A nanobody against a ribosomal protein L7Ae-like protein

A tyrosine on a strand of the target is the landmark of this site, with a lysine and aliphatic side chains nearby and an asparagine in the loop leading into the strand. The target is a ribosomal protein L7Ae-like protein from Bacillales, possibly one domain of it, and the binder is a 120-residue nanobody. Nothing here was measured: structures and effects on binding alike are predictions.

Target sequence: MSYEKVKQAKHLSIGLKQTLKAIEQNLAQEIIIAKDADKRLTSKVIQFGAEKNLIVTYVDSMKQLGKASGIEVGAAAVAILKD

Starting nanobody: EVQLVESGGGLVQAGGSLRLSCAASGFTIRPNQMTWYRQAPGKEREWVAAIFRYDITAYADSVKGRFTISRDNSKNTVYLQMNSLKPEDTAVYYCNVDFLDRGGIRHNYWGQGTQVTVSS

Backbone model:
């Protein structure tokens, strides 16, 4: 399950900005995007992930993604980083 | 064996339309990410459109409003409807699937491509 994978990840980048940076720096293994996030804000993450041919996985809720990432607010995107 | 077979390419005048198909075998396209890429001669391959879990779609800025990605799960086929075609859309179009299996192994497969040529 994608939330469980986030919870168990050794290293994460949390948030749109940090996720974009992780993609740009070739640090990301997988990108997780919340379905209920604003599509205008997440479009660059999808574009950069697709250009790098990374796995991009949707989950249903910003709230649940934030919780899985260990923060008290919602997250629109997170990157699971390479070991 | 996973196979992706693109079809529907051809020669069309600017302003015209084409519908590309990508027939998948060896896996079920739902709920997997399915993506169209294209590559013009002498240029790097660029992504065009993707369809994700929950049938969420995304498009490159250069094709928004003109192209529509969709899928028919009963035919295990992904489509790219291309309208208002421009000479700049001339390229080989590739279908791609990317997923993790139950054992955590990544599967990234490409079709052979289908040529789209848009004349002035």
């Amino acid at each position: 399950m994608s939330y469980e994978k986030v919870k168990q990840a050794k290293h994460l980048s949390i948030g749109l900005k940090q996720t974009l940076k992780a993609i740009e720096q070739n640090l990301a293994q997988e990108i997780i995007i919340a379905k209920d996030a604003d599509k205008r804000l997440t479009s660059k993450v999808i574009q950069f992930g697709a250009e790098k041919n990374l796995i991009v996985t949707y989950v249903d809720s910003m709230k649940q993604l934030g919780k899985a990432s260990g923060i008290e607010v919602g997250a629109a995107a997170v990157a699971i980083l390479k070991d | 064996e996973v196979q992706l077979v693109e079809s529907g390419g051809g020669l069309v005048q600017a302003g015209g339309s084409l519908r590309l198909s990508c027939a998948a075998s060896g896996f079920t396209i739902r709920p997997n990410q399915m993506t169209w890429y294209r590559q013009a001669p002498g240029k790097e391959r660029e992504w065009v459109a993707a369809i994700f879990r929950y049938d969420i779609t995304a498009y490159a800025d250069s094709v928004k409003g003109r192209f529509t990605i969709s899928r028919d799960n009963s035919k295990n086929t992904v489509y790219l409807q291309m309208n208002s075609l421009k000479p700049e859309d001339t390229a080989v179009y590739y279908c791609n699937v990317d997923f993790l299996d139950r054992g955590g192994i990544r599967h990234n497969y490409w079709g052979q491509g289908t040529q789209v040529t848009v004349s002035s």

Numbering runs sequentially along each chain, without an antibody scheme. The nanobody's CDR2 lies against that tyrosine, Tyr58, while CDR1 meets the strand's backbone and CDR3 reaches the target's Asn53 and Ile55. Framework residues Tyr37 and Trp47 rest on a target helix around Ala50. Every mutation is in the nanobody and is made on the template, the best design so far.

The first trial is Phe52→Lys in CDR2, where the ring sits against the target's Ile46, Val56 and Tyr58. As a result, predicted affinity falls sharply. The variant cannot be placed reliably on the target, probably because a charged, flexible chain is a poor substitute for a ring on this hydrophobic patch.

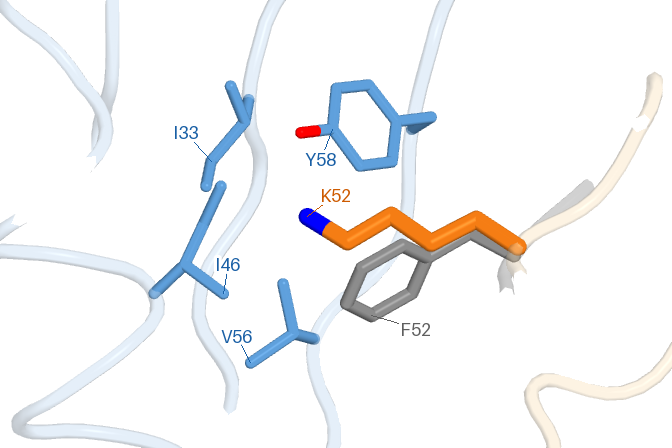
Phe52→Lys laid onto the template's pose near target Ile46, Val56 and Tyr58, with the old side chain gray, the new one orange and target residues blue. Each close-up shows one of several predicted models, with close polar atoms joined by dashes; the text counts only contacts that most of the models share.

Gln33→Asn shortens a CDR1 residue that hydrogen-bonds to the backbone of target Val56. With this mutation, the nanobody likely ranks above the template as a binder, and it becomes the new template. The same bond persists, so the contacts do not explain the gain, though a shorter chain may cost less to hold still.

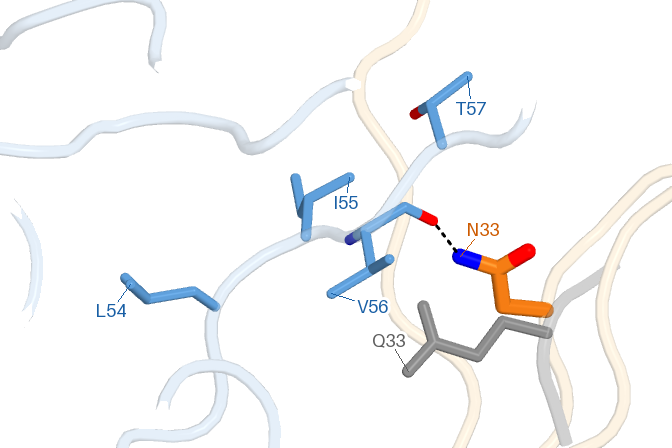
Gln33→Asn beside target Leu54, Ile55, Val56 and Thr57.

The next trial combines Asn33→Gln, Tyr54→Phe and Ile56→Phe. Asn33 holds the bond to target Val56; Tyr54 and Ile56, in CDR2, both lean on target Lys35 and Tyr58, with Tyr54 also reaching Val59. The predicted effect on binding is a large reduction, and no dependable complex emerges. Gln33 was accommodated at the start, so suspicion falls on the phenylalanines, but they cannot be separated.

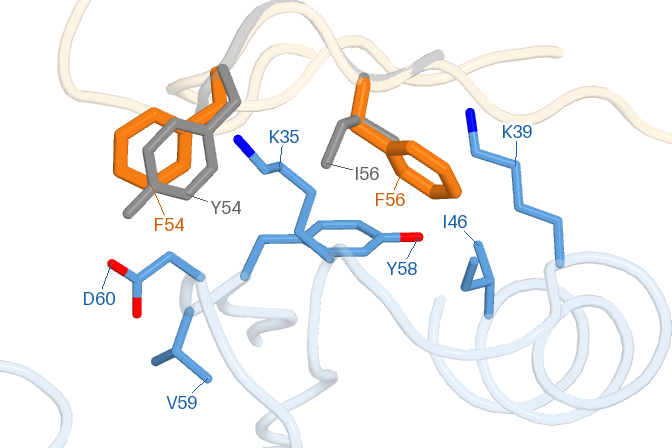
Tyr54→Phe and Ile56→Phe laid onto the template's pose near target Lys35, Tyr58 and Val59.

Arg53→Lys alters a CDR2 residue that only grazes target Ser2 and Tyr58. If it goes ahead, the template is expected to be roughly matched, so the template stays. Lysine still brushes Tyr58, and the nanobody's Ala58 loses touch with target Ile46. Neither long, positive side chain seems to contribute much here.

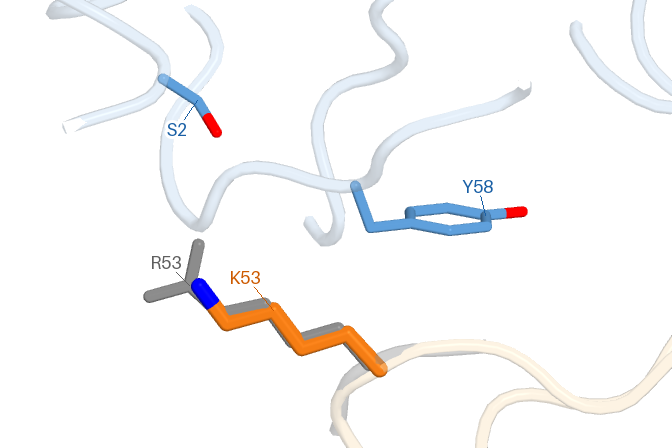
Arg53→Lys with target Ser2 and Tyr58.

Arg53→Asn puts a short, neutral amide in place of the same loosely engaged arginine. Due to this mutation, the modelled interaction is greatly reinforced, and the variant takes over as template. The nanobody's Asn53 lies against target Tyr58 and hydrogen-bonds to its backbone. Asparagine appears to have the right reach for the strand's polar main-chain atoms.

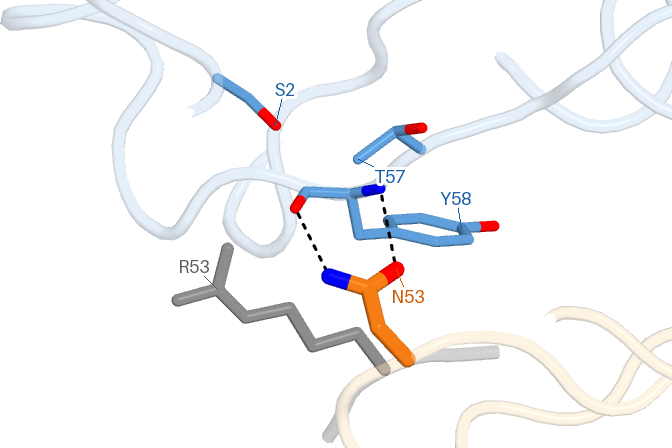
Arg53→Asn with target Ser2, Thr57 and Tyr58.

Asn53→Ile replaces that amide, and its grip on target Tyr58, with a hydrocarbon of similar size. Predicted affinity drops steeply as a result, and the binding mode becomes uncertain. Isoleucine's side chain cannot hydrogen-bond, and its branching may crowd the strand.

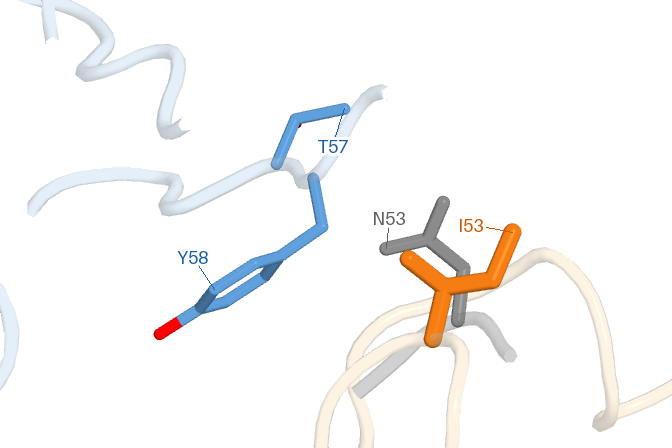
Asn53→Ile next to target Thr57 and Tyr58.

Tyr54→Asn exchanges the ring that covers target Lys35, Tyr58 and Val59 for a small amide. With it, the nanobody likely binds far less well than the template. No convincing arrangement is found, which suggests that asparagine offers too little surface for the space the ring occupied.

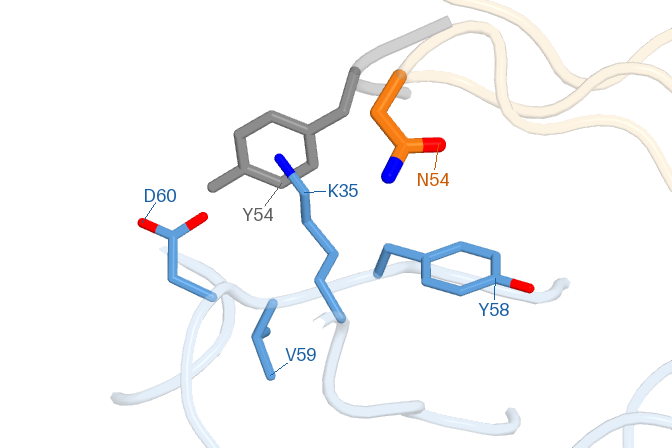
Tyr54→Asn among target Lys35, Tyr58, Val59 and Asp60.

Asn33→Ser trims the residue bonded to the backbone of target Val56. The computed effect on binding is about neutral, and the template keeps Asn33. Serine makes the same bond, so a hydroxyl can apparently stand in for the amide.

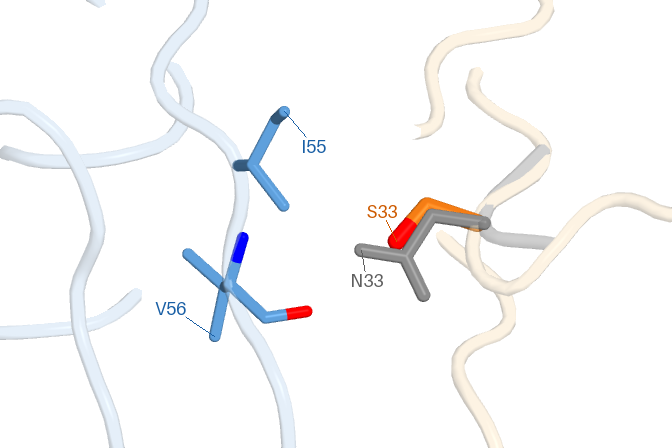
Asn33→Ser beside target Ile55 and Val56.

Asn108→Ile changes a CDR3 residue that hydrogen-bonds to the target's Asn53. If it is made, the template is predicted to remain much the better binder. Isoleucine finds no lasting partner, the nanobody's Asn96 also loses its bond to that asparagine, and Tyr54 slips off target Val59. Asn108 plausibly supports a polar network that helps seat the whole nanobody.

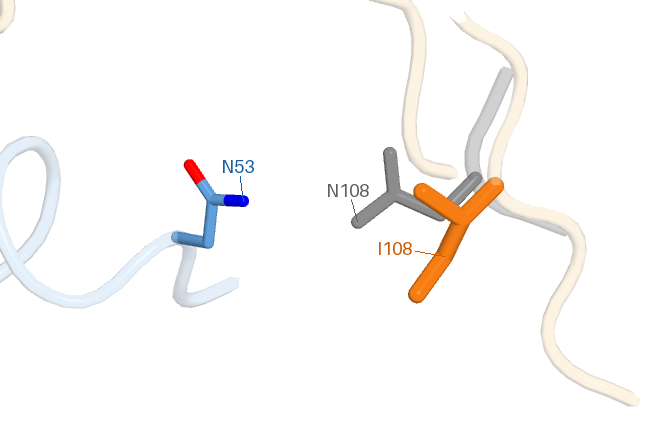
Asn108→Ile opposite the target's Asn53.

Tyr54→Gly removes the side chain lying on target Lys35, Tyr58 and Val59. The modelled interaction is badly undermined. Glycine makes no consistent contact, and the nanobody's neighboring Asn53 lets go of Tyr58, hydrogen bond included, while Trp47 picks up target Glu51. The ring may therefore help position its neighbor, or glycine may simply loosen the loop.

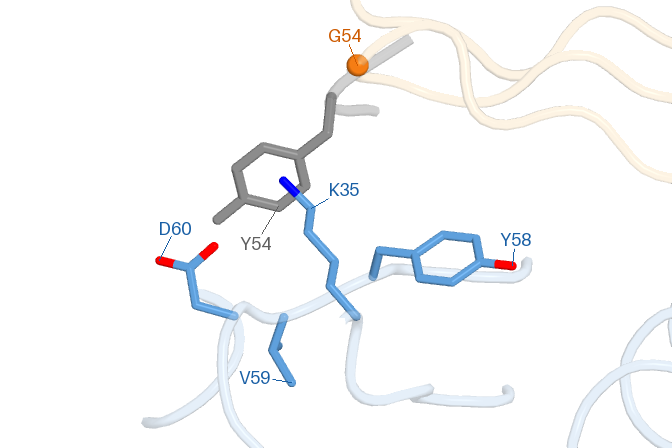
Tyr54→Gly among target Lys35, Tyr58, Val59 and Asp60.

Arg106→Gln concerns a CDR3 residue that lies along target Ile55 and bonds to the backbone of target Asn53. As a result of the swap, predicted affinity decreases greatly. Glutamine only skims both residues; elsewhere, Tyr54 loses target Val59 and Trp47 gains target Glu51. Arginine's length probably lets it cover the isoleucine and still deliver a donor to the loop.

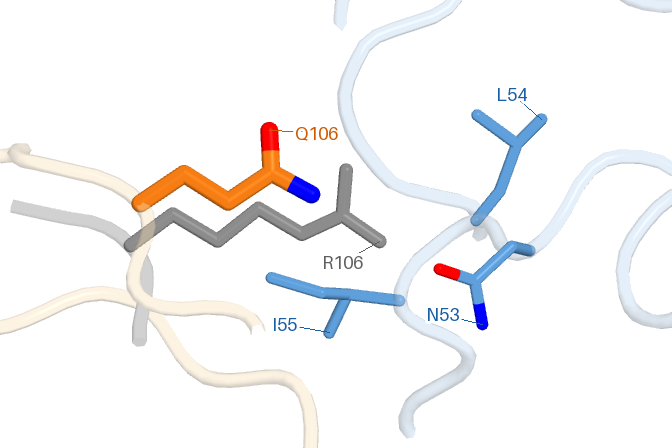
Arg106→Gln with target Asn53, Leu54 and Ile55.

Ile56→Asp, Phe99→Val and Asn108→Arg come together. Ile56 rests on target Lys35 and Tyr58, Phe99 lightly touches target Ile55, and Asn108 bonds to target Asn53. With these mutations, the nanobody likely ranks far below the template, and its placement is unresolved. Putting charge on a packing surface or bulk in the polar network could each be costly, but none is isolated.

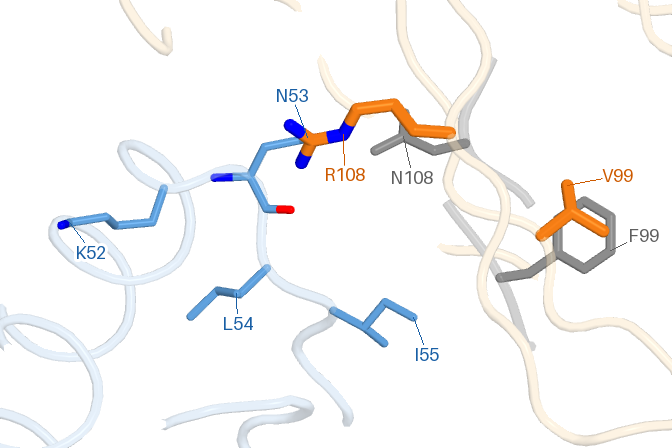
Asn108→Arg and Phe99→Val laid onto the template's pose near target Lys52, Asn53, Leu54 and Ile55.

Phe52→Leu, Tyr54→Leu and Arg106→Met replace both rings around target Tyr58 and the arginine at target Asn53 and Ile55. Their predicted effect on binding is a severe reduction, with no trustworthy complex to inspect. All the replacements are hydrophobic, so that property alone seems insufficient, although the loss cannot be assigned to any one of them.

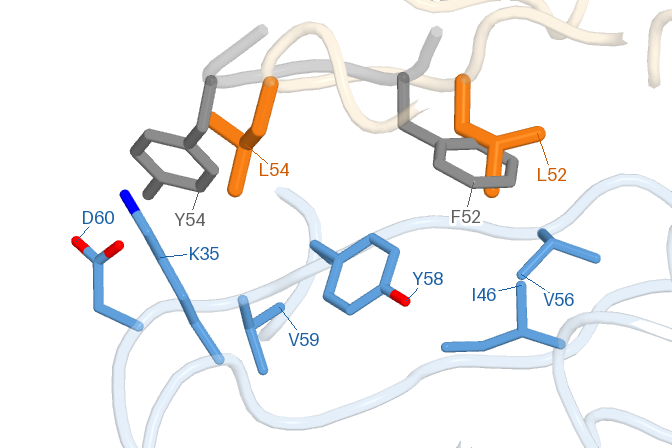
Phe52→Leu and Tyr54→Leu near target Lys35, Ile46, Val56 and Tyr58.

Tyr54→Asp puts a carboxylate where the ring meets target Lys35, Tyr58 and Val59. If it goes ahead, the template is expected to stay far superior as a binder. The variant settles into no clear orientation. One might picture a salt bridge to Lys35, but the lost surface presumably matters more, and nearby target Asp60 could repel the charge.

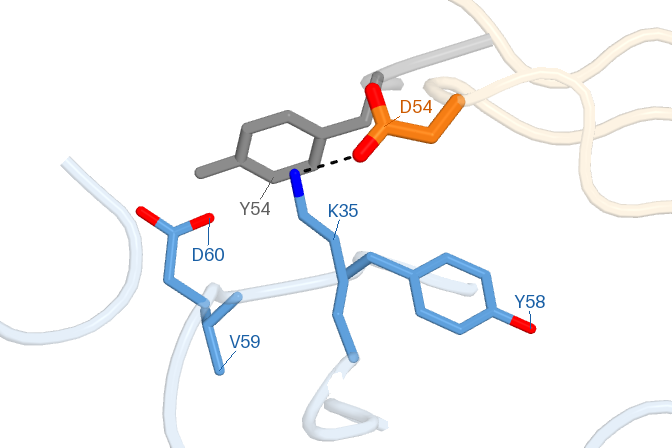
Tyr54→Asp among target Lys35, Tyr58, Val59 and Asp60.

Tyr54→His offers the same target residues a smaller, more polar ring. Due to this mutation, the computed interaction is undermined, though less severely than with asparagine, glycine or aspartate. Histidine keeps only a glancing contact with Lys35. A ring seems to help, but this one apparently lacks the extent to cover Tyr58 and Val59.

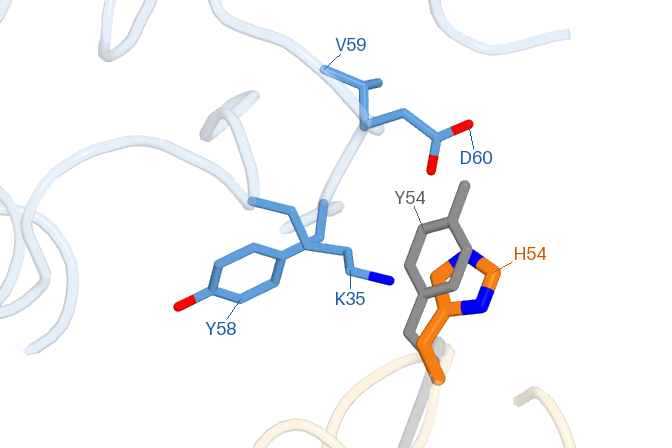
Tyr54→His among target Lys35, Tyr58, Val59 and Asp60.

Phe52→Thr is tried with Asp98→Gly and Phe99→Leu. Phe52 covers target Ile46, Val56 and Tyr58, while in CDR3 Asp98 sits against target Ile55 and Phe99 grazes it. Predicted affinity falls heavily, and the modelling yields no credible docking. Shrinking the ring is a plausible cause, but the CDR3 mutations may contribute too.

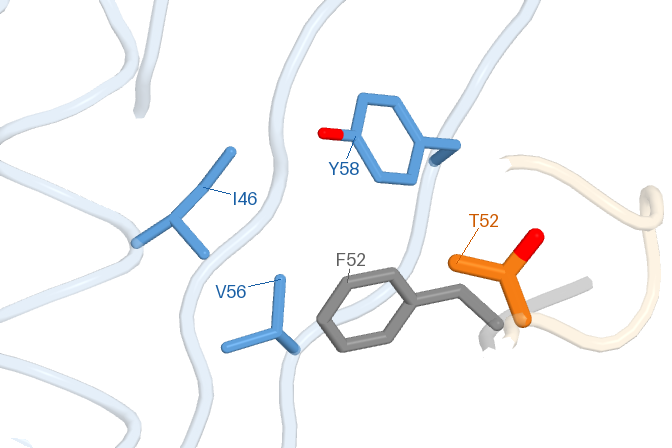
Phe52→Thr laid onto the template's pose near target Ile46, Val56 and Tyr58.

Phe52→Leu now appears alone, on that same patch of target Ile46, Val56 and Tyr58. With it, the nanobody likely ranks far beneath the template, again without a well-defined position. Even this conservative substitution is enough for a large loss, which points to a need for a broad, flat aromatic face.

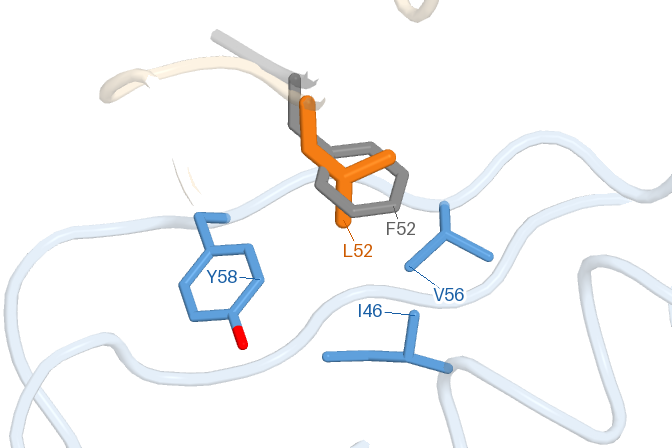
Phe52→Leu facing target Ile46, Val56 and Tyr58.

Asp98→Asn neutralizes the CDR3 carboxylate lying against target Ile55. The predicted effect on binding is an improvement, and this design becomes the template. Asn98 keeps the Ile55 contact and adds hydrogen bonds to the side chain and backbone of the target's Asn53. The amide can donate where aspartate only accepts, and it is probably easier to bury beside an isoleucine.

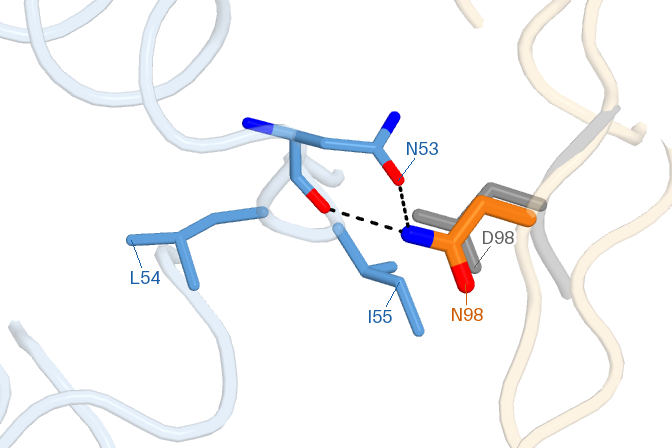
Asp98→Asn with target Asn53, Leu54 and Ile55.

Asn33→Gln, Phe52→Tyr and Leu100→Phe are made together. Asn33 bonds to the backbone of target Val56, Phe52 covers target Ile46, Val56 and Tyr58, and Leu100 in CDR3 touches target Gln29 and Ile55. If they go ahead, the template is predicted to be outperformed, so all three are kept. Gln33 bonds to the backbones of both Leu54 and Val56, Tyr52 preserves the ring's contacts, and Phe100 extends to target Glu30, while Asn98 gives up its bond to the side chain of target Asn53. Wider coverage may explain the gain, but no single mutation can be credited.

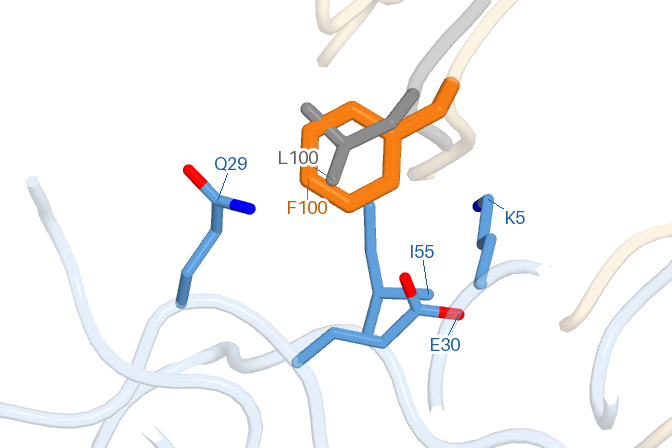
Leu100→Phe with target Lys5, Gln29, Glu30 and Ile55.

That design is the best of the run, predicted to bind far better than the starting nanobody through a confidently modelled interface. It carries Phe52→Tyr, Arg53→Asn, Asp98→Asn and Leu100→Phe, with position 33 back at glutamine.

Final nanobody: EVQLVESGGGLVQAGGSLRLSCAASGFTIRPNQMTWYRQAPGKEREWVAAIYNYDITAYADSVKGRFTISRDNSKNTVYLQMNSLKPEDTAVYYCNVNFFDRGGIRHNYWGQGTQVTVSS

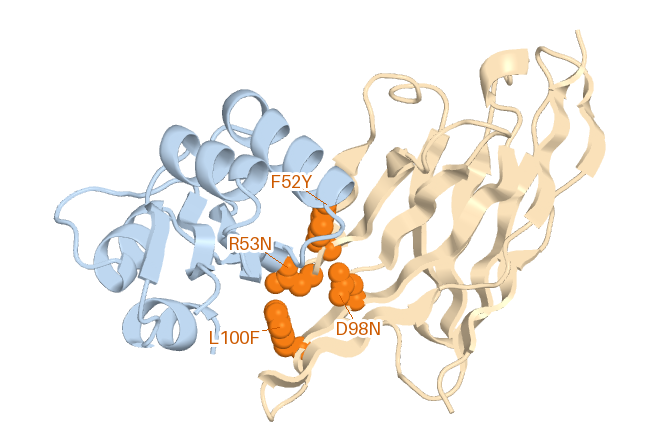
The final complex, with the target pale blue, the nanobody pale orange and side chains that differ from the start as orange spheres.

The predictions favor a binder that pairs aromatic packing around the target's Tyr58 with hydrogen bonds along its strand and loop. For the packing, that means phenylalanine or tyrosine at nanobody position 52, over target Ile46 and Val56, and tyrosine at 54, against target Lys35. Ile56 beside them, and Tyr37 and Trp47 on the helix, keep their contacts in the final design but were never varied alone.

For the target's backbone, the predictions favor asparagine at nanobody position 53 and a neutral polar residue at 33, where glutamine, asparagine and serine all reach Val56. Around the target's Asn53 they favor amides at 98 and 108, joined by Asn96, and the long reach of Arg106. Phenylalanine at 100 fits over target Ile55, though its support comes only from a combined trial. What they disfavor is a smaller or charged side chain at 52 or 54, isoleucine in place of the bonding asparagines at 53 or 108, and shortening Arg106 to glutamine.